# Varying an antibody Fv against ribosome-binding factor A

The target, ribosome-binding factor A from a Planctomycetota bacterium: MGERNNRRPDRKTLQLCKQVQHALTFALPETGSDSLLDAYIDEVQPAPDASRLLVSVRTQGDPLEVMQALHANTSRLRSAVAEAITRRKAPELAFQVL

The starting Fv: VH: QVQLQESGPGLVKPSETLSLTCTVSGFSVKSYRLHWVRQAPGKGLEWLGVIPPGGYTSYNTPFTSRLTISVDTSKNQFSLKLSSVTAADTAVYYCARVRKGYFDHWGQGTLVTVSS VL: EIVLTQSPDFQSVTPKEKVTITCRASQSVKNFLHWYQQKPDQSPKLLIKHAKTLESGIPSRFSGSGSGTDFTLTINSLEAEDAATYYCQQRKGYRSTFGQGTKLEIK

Backbone model:
Amino acid sequence: MGERNNRRPDRKTLQLCKQVQHALTFALPETGSDSLLDAYIDEVQPAPDASRLLVSVRTQGDPLEVMQALHANTSRLRSAVAEAITRRKAPELAFQVL
Amino acid sequence: QVQLQESGPGLVKPSETLSLTCTVSGFSVKSYRLHWVRQAPGKGLEWLGVIPPGGYTSYNTPFTSRLTISVDTSKNQFSLKLSSVTAADTAVYYCARVRKGYFDHWGQGTLVTVSS
Amino acid sequence: EIVLTQSPDFQSVTPKEKVTITCRASQSVKNFLHWYQQKPDQSPKLLIKHAKTLESGIPSRFSGSGSGTDFTLTINSLEAEDAATYYCQQRKGYRSTFGQGTKLEIK
């Protein structure tokens, strides 16, 4: 069955994305990375659902440095998300720098 | 050319609210971390707070109950409101932009006097 | 909260002398320590970023050193226009603090 009924994410998933964006916004400055200080979370989206989220990051700095810093701090960032949400398991996080 | 310019009343009565606006050019207020810093006459620099692009402000501890920093993206401005002022709030107020943890551009400063 | 303590608070200095100003942090700030110069009736001006890196346009007689908790600003061969108040500043996350300032006057 090939047709994907790809409707808008449900309300719980959108709320999760807002919670994750809030948690990451406060966690970025605490990583100790100057590259992440110049970055901010633009949007968090399901990719494709609540188990894995796409985090879109913007910066006025070097996107490569930001991506490297995000990768270096992924465990810390995911832990911050886990502390902020009520789910039994934190979603996986994928990053893109816009 | 990056520029920041403070504006607002130079005189505020005790117990009222001090309100200042910073107008910027050469960059967008929605893309940078924006700070307020003040300096009482003859005294040192005192950091007041920041509004980062996500809008989640952080305030210096003594000011958390009295200070509001906000942004108006349509006017490319950000503002400071400090409620319940006293003579101790008399100072030069600076708006400033931060990159990589340091203040790279400052406004010229505006003196606000709190007096009856 | 991180407290920055500068020394001295005030120093009267002679032109062409070497001047040293210190900044001590109450806990480690790594290299996230920056120096500013402020002349009377002017906004602060960035001199040195990340403890040691001279900002573009700042004369080479200015230098910075240190890491962790102990930092030094040095002015080699002081000039008259260097009479000013100097501040150190640190950041932790988005938050910042300033040292109390060091005022230099020319004898």

The site combined a helical surface bearing H22, T25, F26 and P29, acidic D34 and D38 flanking L37, a strand carrying A39 and Y40, and a loop carrying Q60. Numbering is sequential along each chain; antibody residues are marked VH or VL, and unmarked residues are the target's. All structures and outcomes were computed, not measured in any assay.

## Variant 1

VL K52→S, VL R91→E and VL G93→S came first. VL R91 salt-bridged D34 and touched L37, VL G93 grazed P29 and L37, and VL K52 had no steady partner. The predicted takeaway was far weaker binding than the starting design's. No reliable pose emerged, but glutamate plausibly repelled D34.

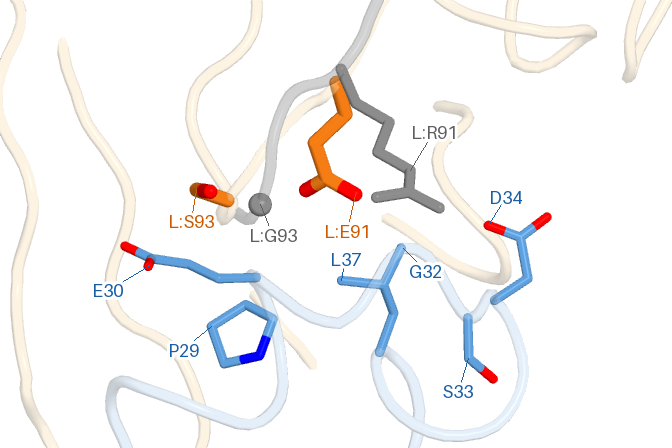
VL G93→S and VL R91→E, overlaid on the earlier pose near P29, D34 and L37, with old side chains gray, new ones orange and target residues blue. In every panel, a dashed line is a polar contact in that particular model; the description keeps to bonds found in a majority of the models.

## Variant 2

VL G93→S was paired with VL Y94→L, replacing a ring that rested on P29. Predicted binding was far worse than the current lead's. Without a dependable pose, lost glycine flexibility and lost aromatic contact both remained possible causes.

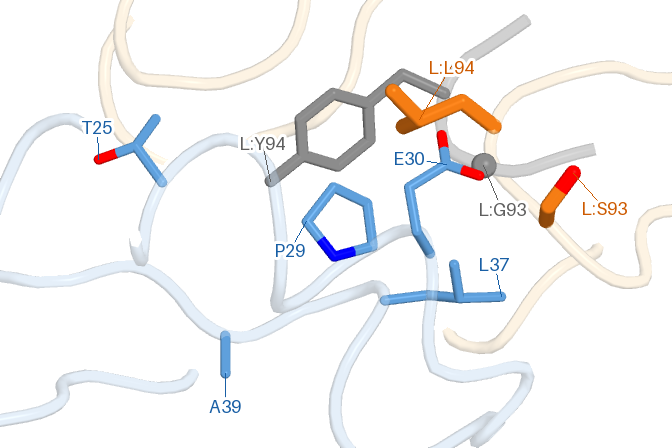
VL Y94→L and VL G93→S near T25, P29 and L37.

## Variant 3

VH R33→M accompanied VL G93→F, at the glycine near P29. The arginine salt-bridged D38 and hydrogen-bonded to the L37 backbone. Modelled affinity was far lower than the lead's. The pose was unresolved; lost charge or added bulk could have been responsible.

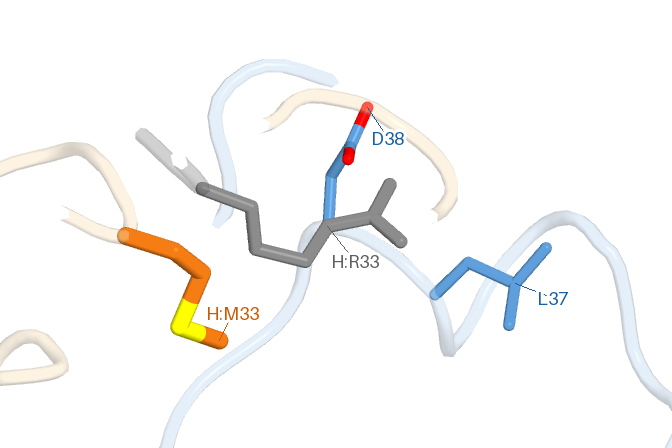
VH R33→M beside L37 and D38.

## Variant 4

VH R99→L replaced another salt-bridge partner of D38, while VL T53→Y changed a residue without steady contacts. The pair was predicted to weaken binding. No trustworthy pose resulted, although leucine's inability to pair with aspartate offered a likely reason.

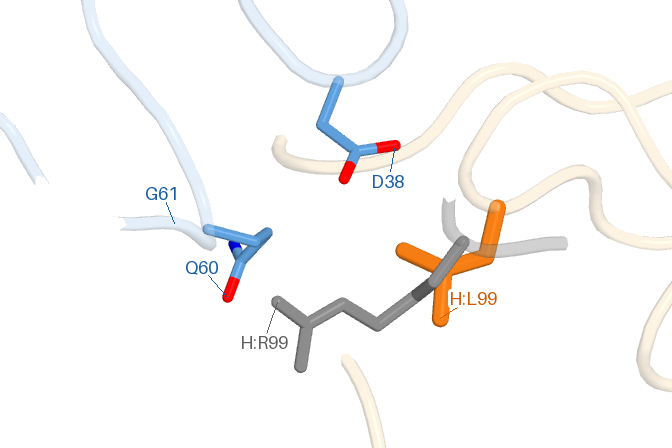
VH R99→L near D38 and Q60.

## Variant 5

VH R33→Y and VL R91→K replaced the arginines bridging to D38 and D34, respectively. Per the model, they probably impaired recognition. The new contacts were uncertain, but tyrosine may have left D38 less well complemented.

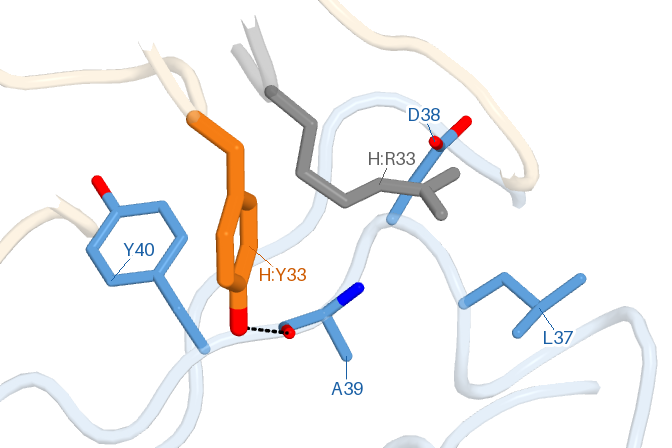
VH R33→Y near L37, D38 and Y40.

## Variant 6

VH P53→V altered a contact with Y40, and VH K100→Y a residue whose backbone hydrogen-bonded to D38. As modelled, this variant may well have bound far less tightly than the lead. No reliable pose was available to explain why.

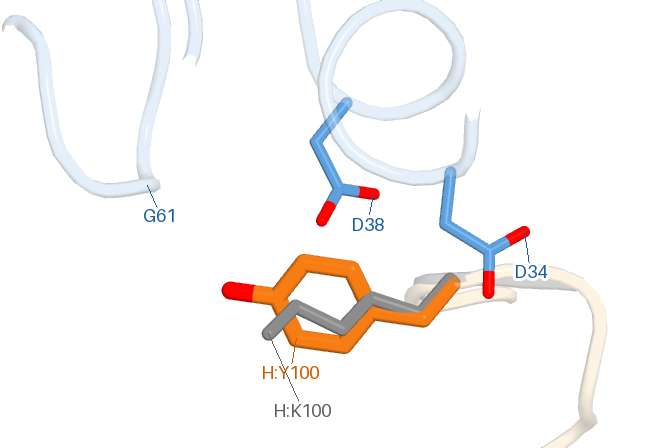
VH K100→Y, overlaid on the earlier pose near D34 and D38.

## Variant 7

VH R33→K and VL R91→H revisited the arginines paired with D38 and D34. Here the takeaway was a large predicted improvement, and both were carried forward in a new lead.

VH K33 kept the D38 salt bridge and the L37 backbone bond, while VL H91 hydrogen-bonded to D34. VH Y56 gained a hydrogen bond to H22. Smaller side chains may have fitted better while still satisfying both acids, though neither substitution was tested alone.

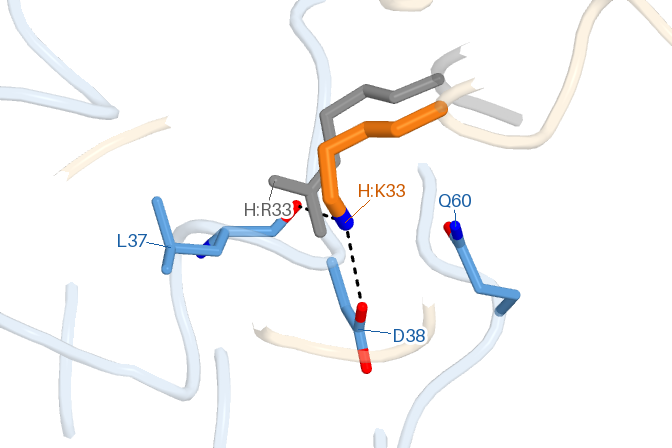
VH R33→K near L37, D38 and Q60.

## Variant 8

VH R99→F, VL F32→L and VL Y94→S changed, respectively, a salt bridge to D38, a ring against D34 and a ring against P29 and L37. Computed binding was far worse than the current lead's. The pose was uncertain; removing a charge and two rings together probably cost too much.

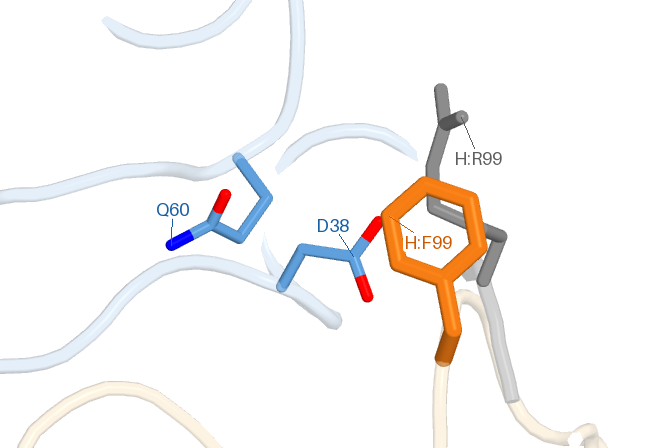
VH R99→F near D38 and Q60.

## Variant 9

VH S31→E, VL F32→R and VL H91→M were combined. The serine's backbone hydrogen-bonded to Q60, the phenylalanine lay against D34, and the histidine hydrogen-bonded to D34. Predicted affinity was higher, and this variant became the lead.

The pose shifted. VL R32 salt-bridged D34 and bonded to the backbones of P29 and G32, VH E31 touched Y40, and VL M91 had no steady contact. VH K33 lost its D38 bridge. Arginine can engage a carboxylate and several carbonyls at once, which may have outweighed the losses.

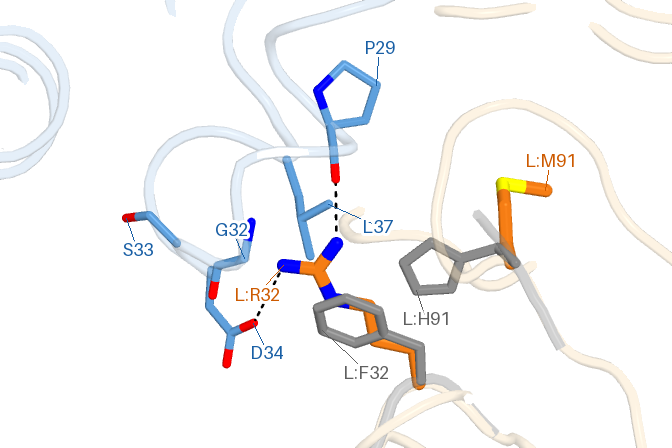
VL F32→R and VL H91→M near P29, G32 and D34, with the old binder overlaid on the new pose.

## Variant 10

VH E31→L, VL K30→Y and VL Y94→H followed. The glutamate touched Y40, the lysine grazed G32, and the tyrosine met F26 and E30. The combination was predicted to weaken binding. VH L31 bonded to Q60 through its backbone, VL Y30 found no steady partner, and VL H94 retained only F26, suggesting that reduced packing contributed.

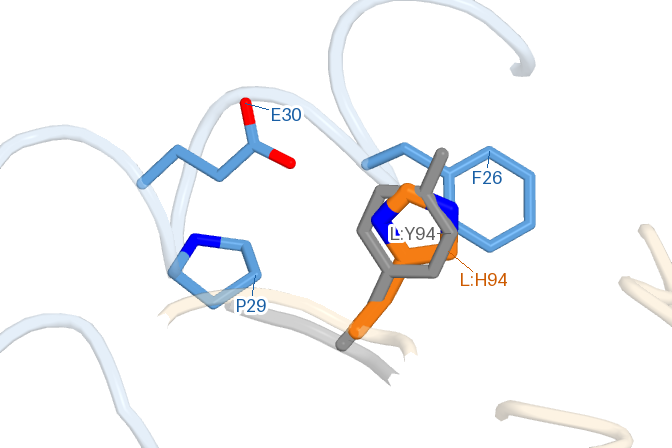
VL Y94→H near F26, P29 and E30.

## Variant 11

VH E31→S and VL R32→F restored starting residues at the Y40 contact and the D34 salt bridge. According to the model, recognition probably suffered. VH S31 still touched Y40 and added a backbone bond to Q60. VL F32 lay against G32 and L37 but lacked arginine's salt bridge and hydrogen bonds, the likelier cause.

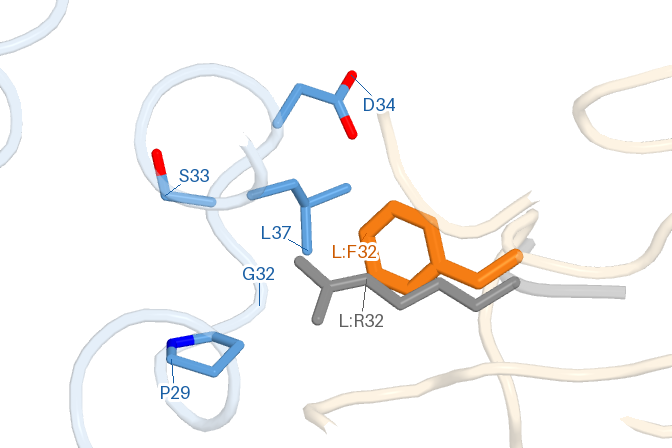
VL R32→F near G32, D34 and L37.

## Variant 12

VH T57→I and VL N31→K changed residues that only brushed F26 and D34, respectively. By prediction, this variant may well have bound less tightly than the lead. Neither new residue made steady contact. Elsewhere, contacts with E30 appeared, while VH E31 left Y40 and VH P52 left T25 and F26, so the effect was perhaps indirect.

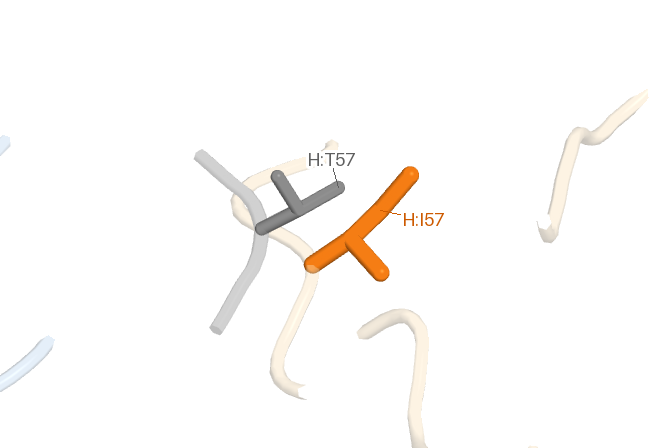
VH T57→I, with no target residue close enough to be drawn.

## Variant 13

VH E31→S, at the Y40 contact, was joined by VH G101→T, at a position without steady contacts. The computed takeaway was that binding held roughly steady, and the lead was retained. VH S31 hydrogen-bonded to Y40 and Q60, and VH T101 touched L37. Lost VH contacts with F26 may have offset these gains.

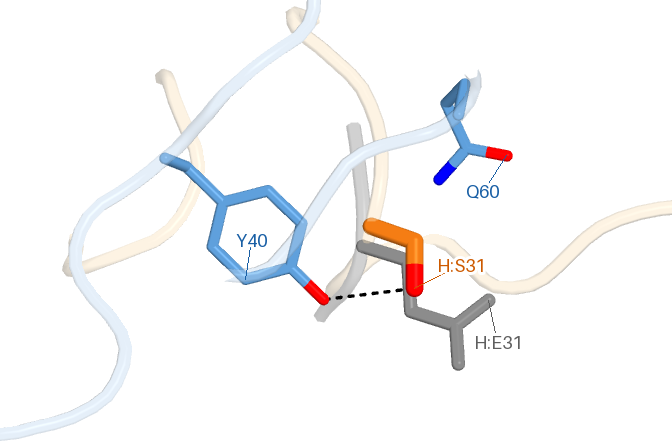
VH E31→S beside Y40 and Q60.

## Variant 14

VH K33→M replaced a hydrogen-bond donor to the L37 backbone, and VH Y56→W enlarged the ring against Q21, H22 and F26. Expected binding was far worse than the lead's. VH W56 kept those partners and reached K18, whereas VH M33 merely touched Y40. The missing backbone bond plausibly contributed, as did F26 contacts lost elsewhere.

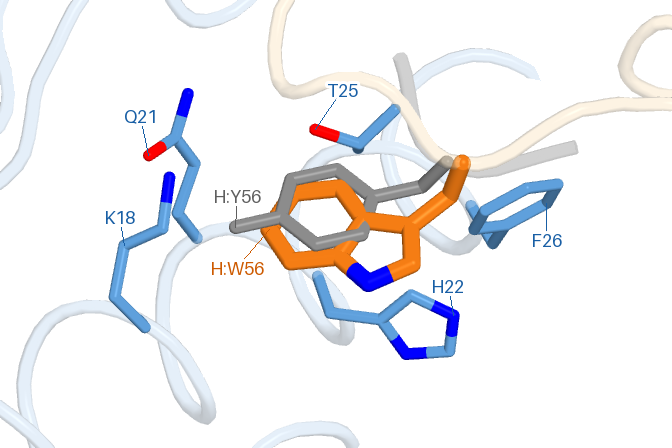
VH Y56→W near K18, Q21, H22 and F26.

## Variant 15

VH E31→Y, VH Y56→H and VH R99→F altered contacts with Y40, the helix around H22, and D38, respectively. Computed affinity was far lower than the lead's. VH H56 hydrogen-bonded to H22, but VH Y31 only skimmed Y40 and Q60, and VH F99 touched D38 without pairing its charge. That loss, and VL K30 approaching the like-charged R76, suggested poorer electrostatics.

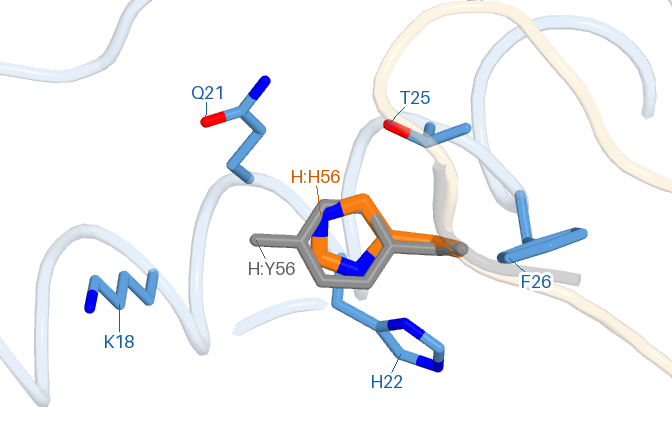
VH Y56→H near Q21, H22 and F26.

## Variant 16

VH P52→L replaced a proline against T25 and F26, and VH V98→L a valine without steady target contact. The pair was predicted to strengthen binding, and both entered the lead.

VH L52 rested on F26, while VH L98 still had no steady partner. VH Y56 reached T25, and new hydrogen bonds linked VH K33 to the A39 backbone and VL R32 to the S33 backbone. Leucine suits an aromatic neighbour, but either substitution could have settled the surrounding loops.

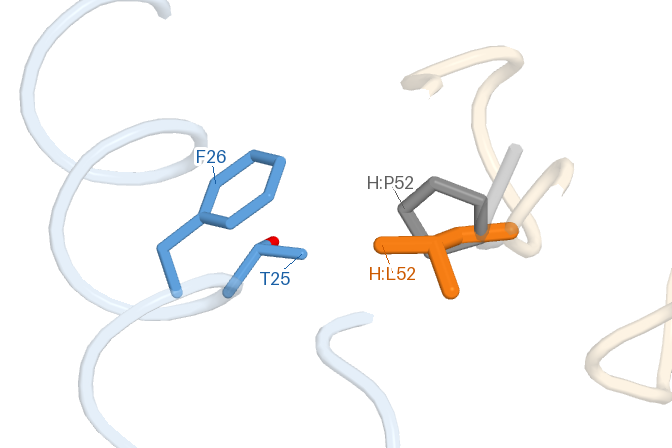
VH P52→L beside T25 and F26.

## Variant 17

VH E31→G changed a residue now bonded through its backbone to Q60, and VH K33→H the donor to the L37 and A39 backbones. Per the model, recognition was probably impaired. VH G31 kept its bond, but VH H33 made only glancing contacts, and VH L52 left F26. Histidine may have lacked lysine's reach and charge.

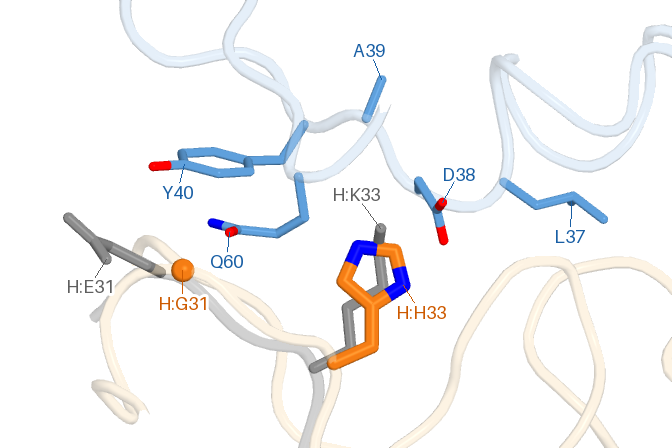
VH K33→H and VH E31→G near L37, A39 and Q60.

## Variant 18

VH K100→R came with VL Y94→L. The lysine lay along L37 and D38; the tyrosine covered T25, F26 and P29 and bonded to the T25 backbone. As modelled, the variant may well have bound far less tightly than the lead. VH R100 gained a D38 salt bridge but left L37, VL L94 lost T25, and VH K33 lost A39. The added bridge apparently could not compensate.

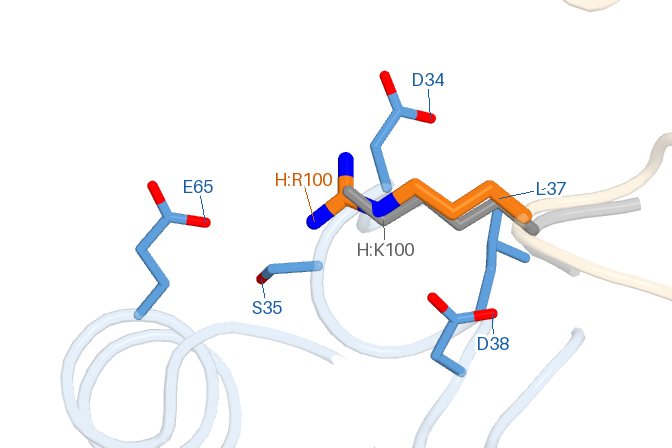
VH K100→R near D34, L37 and D38.

## What the target wants from a binder

The best design was variant 16, predicted to bind far better than the start. It carried VH S31→E, VH R33→K, VH P52→L, VH V98→L, VL F32→R and VL R91→M.

Its sequence: VH: QVQLQESGPGLVKPSETLSLTCTVSGFSVKEYKLHWVRQAPGKGLEWLGVILPGGYTSYNTPFTSRLTISVDTSKNQFSLKLSSVTAADTAVYYCARLRKGYFDHWGQGTLVTVSS VL: EIVLTQSPDFQSVTPKEKVTITCRASQSVKNRLHWYQQKPDQSPKLLIKHAKTLESGIPSRFSGSGSGTDFTLTINSLEAEDAATYYCQQMKGYRSTFGQGTKLEIK

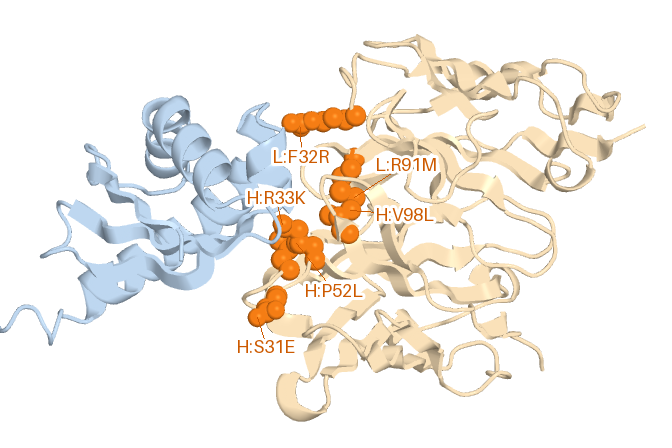
The final complex, with the target pale blue, the binder pale orange and side chains differing from the start as orange spheres.

The predictions favored positively charged hydrogen-bond donors around the acidic patch: arginine at VL 32 for D34 and the nearby backbone, arginine at VH 99 for D38, and lysine at VH 33 for the L37 and A39 backbones. Against the helical surface around F26, they favored leucine at VH 52 and tyrosines at VH 56 and VL 94. VH P53 against Y40, VH K100 along L37 and D38, and VL G93 bonded to E30 supported these contacts, while VH 31, near Q60, appeared more tolerant.

Variants that removed the charge at VH 33, VH 99 or VL 32, or replaced VL G93 or VL Y94, were consistently disfavored, and extra contacts did not guarantee better predicted binding. Because substitutions always came in groups, each positional preference remains an inference.